# Side-chain substitutions in a minibinder against a BadM/Rrf2 family regulator

The target is a transcriptional regulator of the BadM/Rrf2 family from Burkholderiaceae, and the sequence used may cover only one domain of it.

Target sequence: MKSTKFVTCCYIMSFVAAHAPQQLSTATIAKWVDTHAARARQLVSLLVKAELLKSVRGGAGGVMLNRKPTQITLFDIYVAAGDTDSSFFHIDNPFSAWSDHCSVHDVLVGVRADVAKQARKSLKAVKLSDVFVPWSEMASDR

The site is mostly helical. It brings together stretches near the two ends of the target chain, mixing aromatic and aliphatic side chains with charged ones. The binder, a miniprotein of 81 residues, faces it with two helices.

Starting binder sequence: DKLFKEAKKTFWQIKALYARSVRKNKNTPEGRKARKEAYKAMMKLFKVMDNPKASDKEKRKALKEAKKALKELQKVAKENQ

A model of the two together, with the target as the first chain:
Amino acid sequence: MKSTKFVTCCYIMSFVAAHAPQQLSTATIAKWVDTHAARARQLVSLLVKAELLKSVRGGAGGVMLNRKPTQITLFDIYVAAGDTDSSFFHIDNPFSAWSDHCSVHDVLVGVRADVAKQARKSLKAVKLSDVFVPWSEMASDR
Amino acid sequence: DKLFKEAKKTFWQIKALYARSVRKNKNTPEGRKARKEAYKAMMKLFKVMDNPKASDKEKRKALKEAKKALKELQKVAKENQ
């Protein structure tokens, strides 16, 4: 079972959000998200660097959300995961700028740009709160 | 090991159906009740399964309660399929 950094980060964010306000260690995250400990540490570090998670001192040294789930989009997570080029396929440019008439290259660049634009739109349209309920609603037990 | 794998599966199933219930059944009394029970069961399951001192009996009990809550969520979700 192999998933992209983006997908694993979505699971990490969803897992952390579901347990708020309880802070979680990266070891617990790795265990429950079914990923290797080293990968969990790497991805959590990226999410902290992106200010989507924050490190919490005074407890077990865990992490928790740094923004409300309604303020986090899947695009924020996508960017944080390091898949920022938004390309879905690599287009090698060995032909250089000398080939103004390479219709294959131009078409592929255009298709990639259109796909990236639609992907960004789709990712921005989905909030973290759409994949789980904010705990403010869950904490109301009376 | 088998117990933990089943607990992870149940946990993620509840989480997914919980979100669907919020989107489609946010304001129904049945939806709110099912989600509240699912949250309680899900958090108890996590707490028990992540506790190295918890007995297998406690873990199985928490898993049983979580599966019950999952069934209640599934009933609510049926009407939207």

On the binder's first helix, F4, K8, F11 and W12 lie against the target surface around F15 and W32, while Y18 and V22 reach target V133. On the second helix, binder Y39 meets target M138, and binder M43, F46, M49 and D50 run across the region of target H19, T28 and W32.

All structures and binding effects described here are computed predictions, and none has been measured. Each design makes one substitution in the parent sequence, meaning the best binder so far, and is compared with it.

## K40R

With arginine replacing lysine at binder position 40, the design ranks about level with its parent. K40, on the second helix, has no stable contact with the target, and R40 only grazes target S140. Elsewhere, binder Y39 loses its contact with target M138. Exchanging one positive side chain for another at the rim seems to matter little, and K40 stays.

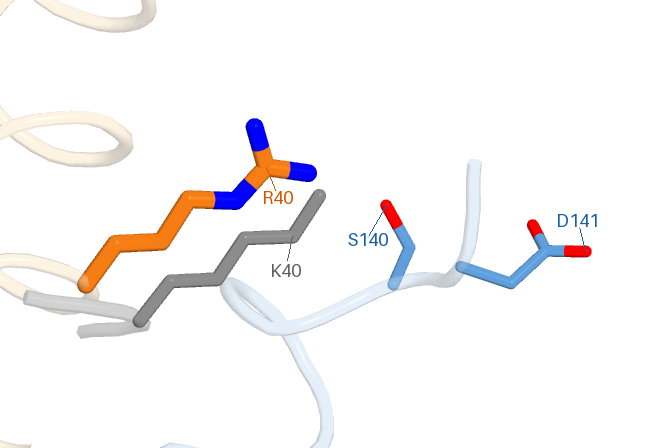
K40R near target S140 and D141, with the old side chain in gray, the new one in orange and target residues in blue. These views use one predicted model apiece and draw its polar contacts as dashes; a bond that most other predictions lack is treated as absent in the text.

## F4Y

Predicted affinity is lower when F4, on the binder's first helix, becomes tyrosine. The phenylalanine rests against target K31 and W32, whereas the tyrosine cannot be placed reliably. Its extra hydroxyl may be hard to accommodate there, but an uncertain structure cannot establish the cause. The parent sequence keeps F4.

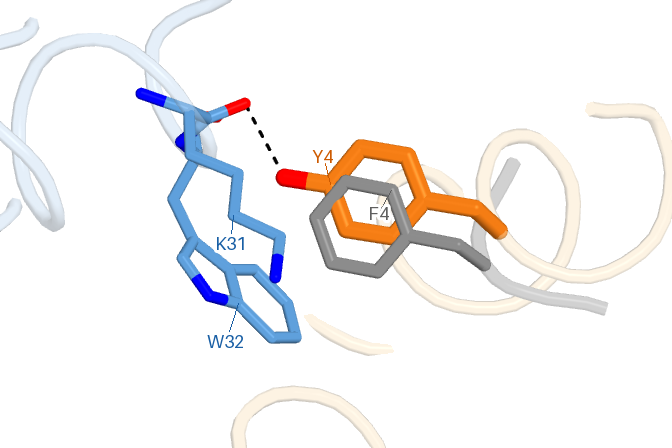
F4Y beside target K31 and W32.

## D50E

The D50E design ranks higher than the parent sequence. On the binder's second helix, D50 makes a hydrogen bond to target T28. E50 keeps that bond, adds a salt bridge to target K31, and both hydrogen-bonds to and lies against target W32. Glutamate has the same charge as aspartate but one more methylene, so the gain probably comes from reach. D50E is carried forward.

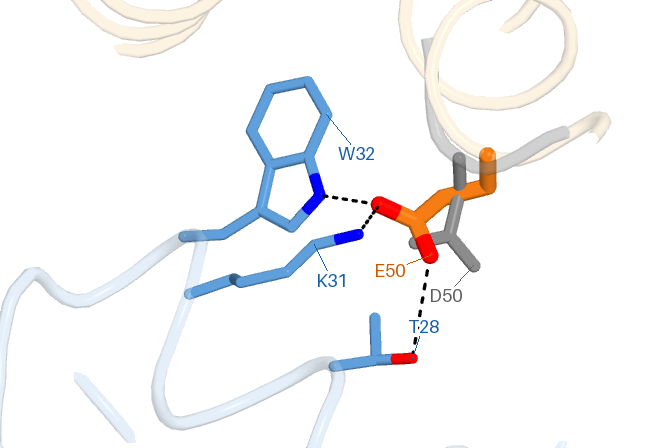
D50E with target T28, K31 and W32.

## F46L

Leucine at binder position 46 is inferior to phenylalanine by the score. F46 projects from the second helix into a patch formed by target F15, H19, T28 and W32, while the placement of L46 is uncertain. Leucine is hydrophobic too, but its smaller, branched shape may be a poor replacement for a flat ring among aromatic neighbours. F46 is retained.

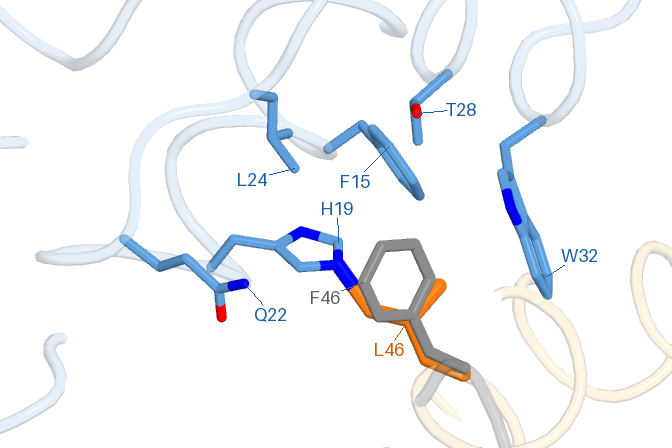
F46L among target F15, H19, Q22, L24, T28 and W32.

## F46R

Putting arginine at binder position 46 also lowers predicted affinity. The ring that touches target F15, H19, T28 and W32 is gone, and the model gives no dependable position for its replacement. One plausible cost is bringing a charge, normally well hydrated, into a largely aromatic patch. The substitution is dropped.

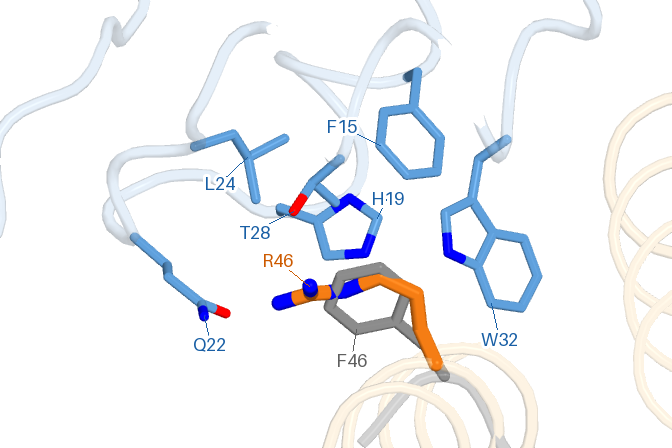
F46R among target F15, H19, Q22, L24, T28 and W32.

## V22Y

Tyrosine in place of V22, on the binder's first helix, gives higher predicted affinity. Both side chains contact target V133, so the partner is unchanged, but binder Y39 now also reaches target F132. The larger ring may cover V133 more fully or settle the helices differently, though the contacts do not decide between these readings. V22Y joins D50E in the parent sequence.

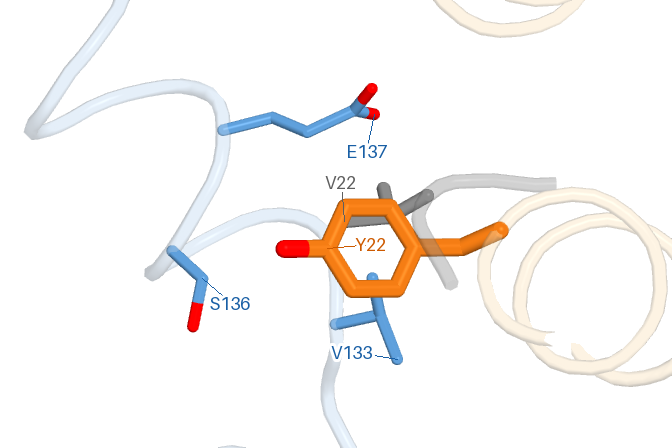
V22Y near target V133, S136 and E137.

## F46M

The F46M design ranks far lower. In this parent, binder F46 touches target F15, H19, L24, T28 and W32. Methionine holds on to F15, H19 and W32 but lets go of L24 and T28. Farther away, binder K15 loses its hydrogen bond to target S14, and binder Y39 parts from target F132. A slender, flexible chain apparently fills this patch less well than a rigid ring, with effects that may spread along the interface. F46 stays.

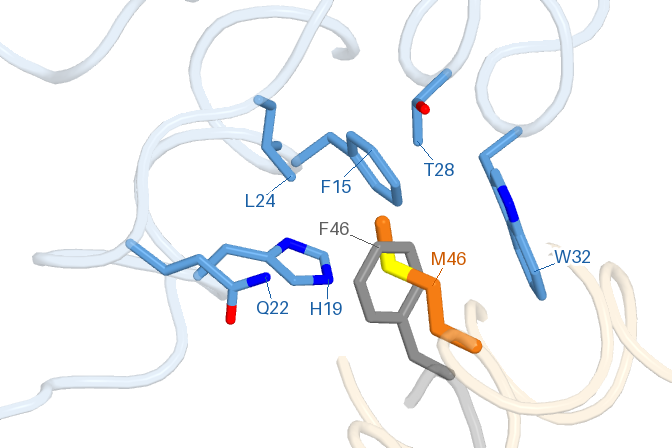
F46M with target F15, H19, Q22, L24, T28 and W32.

## Y39E

Changing Y39 to glutamate on the binder's second helix lowers predicted affinity. Tyrosine links the two stretches of the site, hydrogen-bonding to the backbone of target A18 while leaning on target F132 and P134. Glutamate trades these contacts for a hydrogen bond to target S136, which is probably too little to replace the bridge. The parent sequence retains Y39.

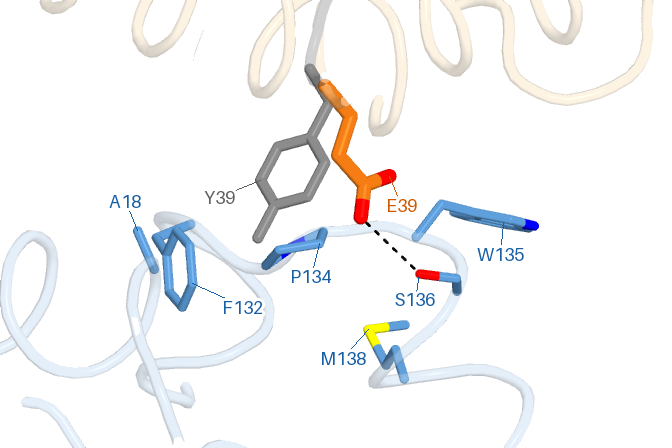
Y39E with target A18, F132, P134, W135, S136 and M138.

## F46R in the parent carrying Y22

Made again, now with V22Y present, F46R is far inferior by the score. Binder R46 contacts target F15, H19 and W32 and forms hydrogen bonds to target H19 and Q22, but it misses target L24 and T28, which phenylalanine reaches. New hydrogen bonds need not be a net gain: here they presumably fail to repay the lost packing and the cost of stripping water from a charged group. The parent is unchanged.

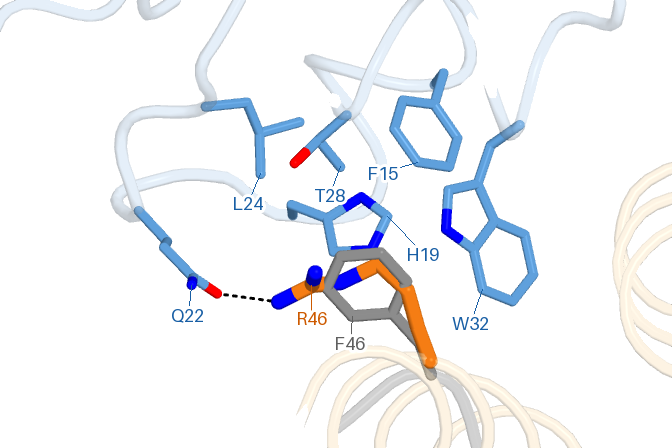
F46R shown against target F15, H19, Q22, L24, T28 and W32.

## E50S

Predicted affinity is much lower with serine at binder position 50. In the current parent, E50 forms a salt bridge with target K31 and meets target W32 through both a hydrogen bond and packing. The position of S50 is unresolved. Serine is short and uncharged, so this result, together with the earlier advantage over aspartate, suggests that the position benefits from a carboxylate on a long enough arm. E50 is kept.

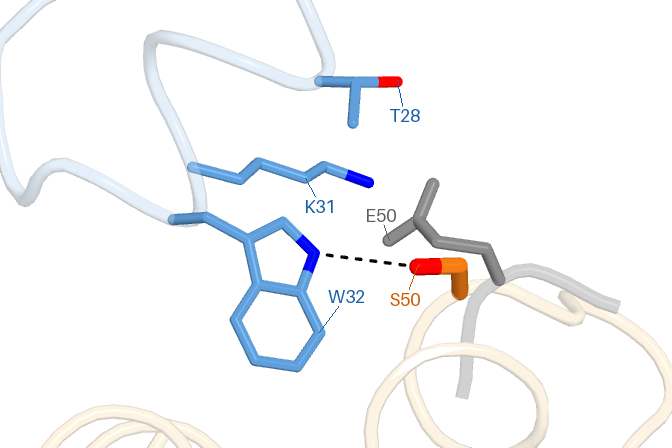
E50S beside target T28, K31 and W32.

## K8R

Arginine at position 8 of the binder's first helix is superior to lysine by the score. K8 lies against target W32 and D34 and makes a salt bridge with D34. R8 preserves all of this and adds a hydrogen bond to the backbone of target K31, although binder W12 loses contact with target V33. The likely advantage is the broad guanidinium group, which can donate hydrogen bonds in several directions at once. K8R enters the parent sequence.

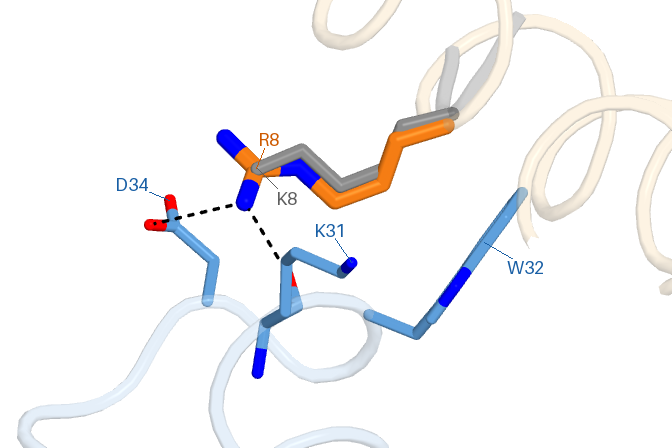
K8R with target K31, W32 and D34.

## M43Y

The design with tyrosine at binder position 43 ranks lower. M43, on the second helix, sits against target H19, whereas Y43 contacts target W135 instead. Nearby, binder Y39 picks up target A139 but loses its hydrogen bond to the backbone of target A18. The bulky ring may not fit where methionine does, disturbing its neighbour one helical turn away. M43 remains.

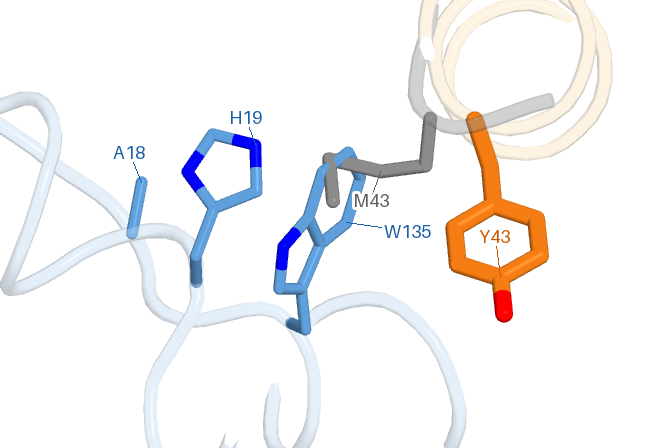
M43Y near target A18, H19 and W135.

## A16S

Predicted affinity is essentially unchanged by A16S. Neither alanine nor serine at this position on the binder's first helix makes a lasting contact with the target, which is consistent with a neutral result. The substitution is not carried forward.

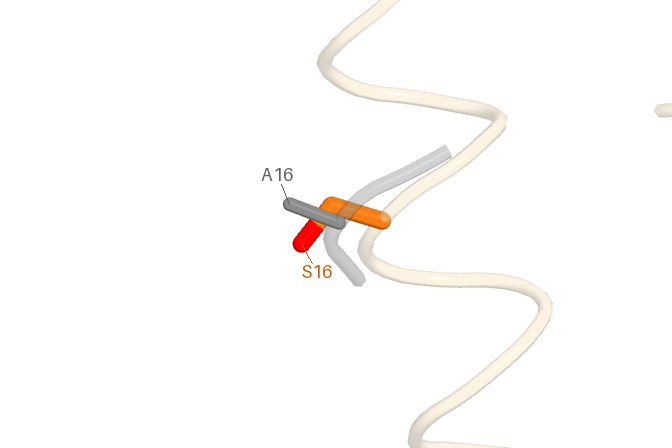
A16S on the binder, with no target residue close enough to be drawn.

## F4L

Replacing binder F4 with leucine gives a design that is inferior by the score. Phenylalanine spans target K31 and W32, but leucine reaches only K31. Binder M49 gains a backbone hydrogen bond to target K31, while binder E50 no longer rests against target W32. Poorer coverage of that tryptophan is a reasonable explanation. Since tyrosine also ranks lower here, the position seems to prefer an unmodified aromatic ring, and F4 is kept.

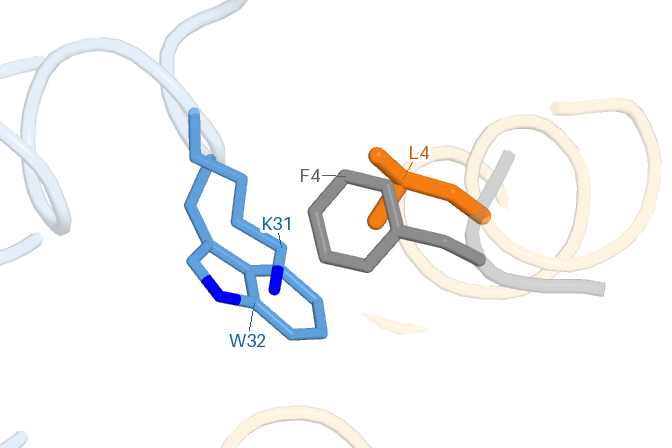
F4L beside target K31 and W32.

## Y18S

Serine at binder position 18 leaves the ranking about where it is. Y18, on the first helix, touches target V133, and S18 has no persistent partner. Meanwhile, binder R35 and K36 gain contacts with target M138 and A139, respectively. These may offset the missing ring, or the ring may contribute little in this parent. With no clear gain, Y18 stays.

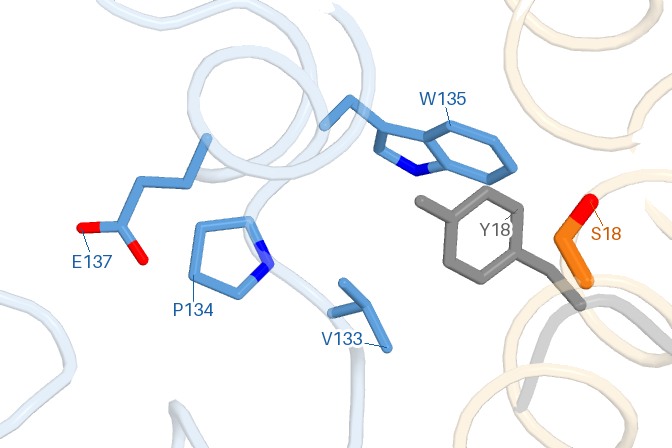
Y18S near target V133, P134, W135 and E137.

## F46D

With aspartate at binder position 46, predicted affinity is far lower. D46 touches and hydrogen-bonds to target H19 and W32, but lacks the contacts that phenylalanine makes with target F15 and T28. A short, charged side chain probably leaves the patch underfilled while paying heavily to shed water. As with arginine, added hydrogen bonds do not rescue the design, and F46 is retained.

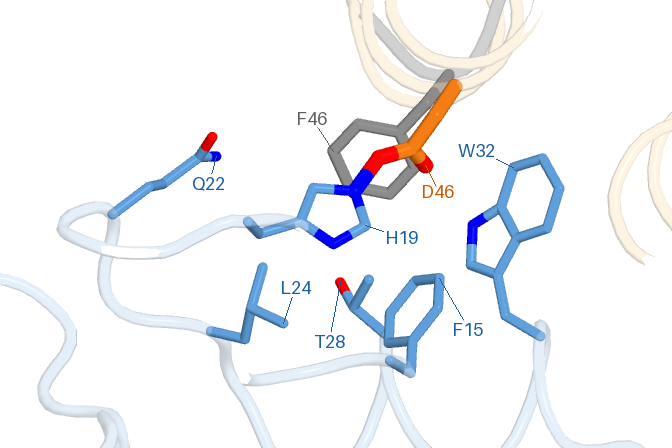
F46D among target F15, H19, Q22, L24, T28 and W32.

## K15L

The K15L design ranks higher than its parent. On the binder's first helix, K15 contacts and hydrogen-bonds to target S14. Leucine gives up that partner and nestles against target F132 and P134, and binder A19 gains a contact with target V133. A nonpolar side chain plausibly suits this hydrophobic stretch, burying surface without having to accommodate a charge. K15L is carried forward.

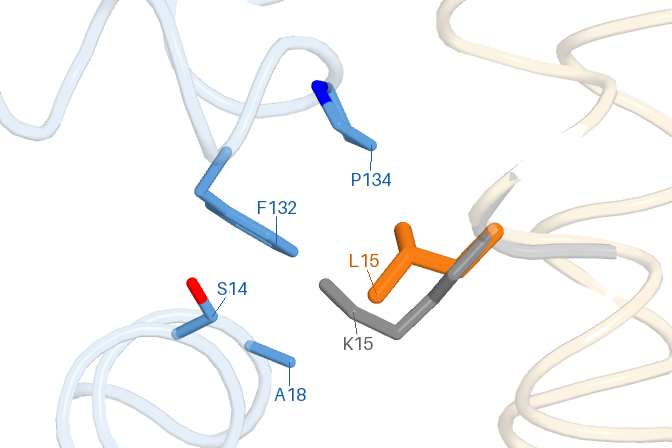
K15L with target S14, A18, F132 and P134.

## The design with K8R+K15L+V22Y+D50E

The best design overall carries K8R+K15L+V22Y+D50E. It ranks far higher than the starting binder, and its interface is predicted with confidence.

Final binder sequence: DKLFKEARKTFWQILALYARSYRKNKNTPEGRKARKEAYKAMMKLFKVMENPKASDKEKRKALKEAKKALKELQKVAKENQ

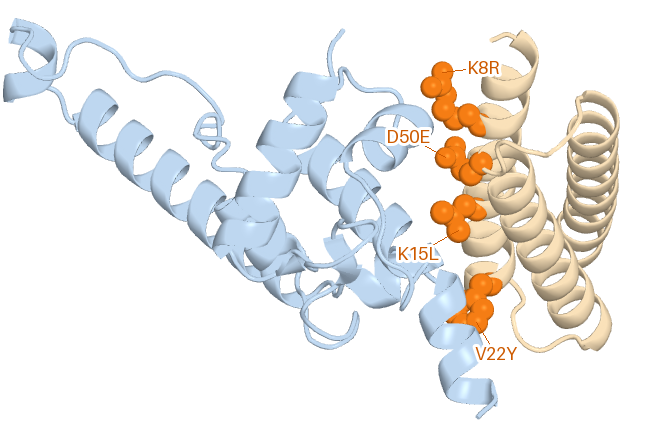
The whole final complex, with the target in pale blue, the binder in pale orange and the side chains changed by K8R+K15L+V22Y+D50E as orange spheres.

## What this target wants from a binder

The predictions favor an aromatic core around target F15, H19 and W32. Binder position 46 does best with phenylalanine, since leucine, methionine, arginine and aspartate all rank lower, often by a wide margin. Binder position 4 prefers phenylalanine to tyrosine or leucine, and position 43 prefers methionine to tyrosine. Binder F11, W12 and M49 also line this core, but their preferences are untested.

Beside the core, the predictions favor long, charged side chains that complement the target: binder R8 opposite target D34, and binder E50 opposite target K31. Each combines a salt bridge with hydrogen bonding and contact with target W32.

Along target F132, V133 and P134, the favored binder residues offer nonpolar surface: leucine at 15, tyrosine at 22 and tyrosine at 39, which also bonds to the backbone of target A18. Binder positions 16, 18 and 40 tolerate the one substitution tried at each.

By these predictions, the changes to avoid are replacing the rings at binder positions 4, 39 and 46, shortening the side chain at 50, and accepting a new hydrogen bond at the expense of well-fitted aromatic packing.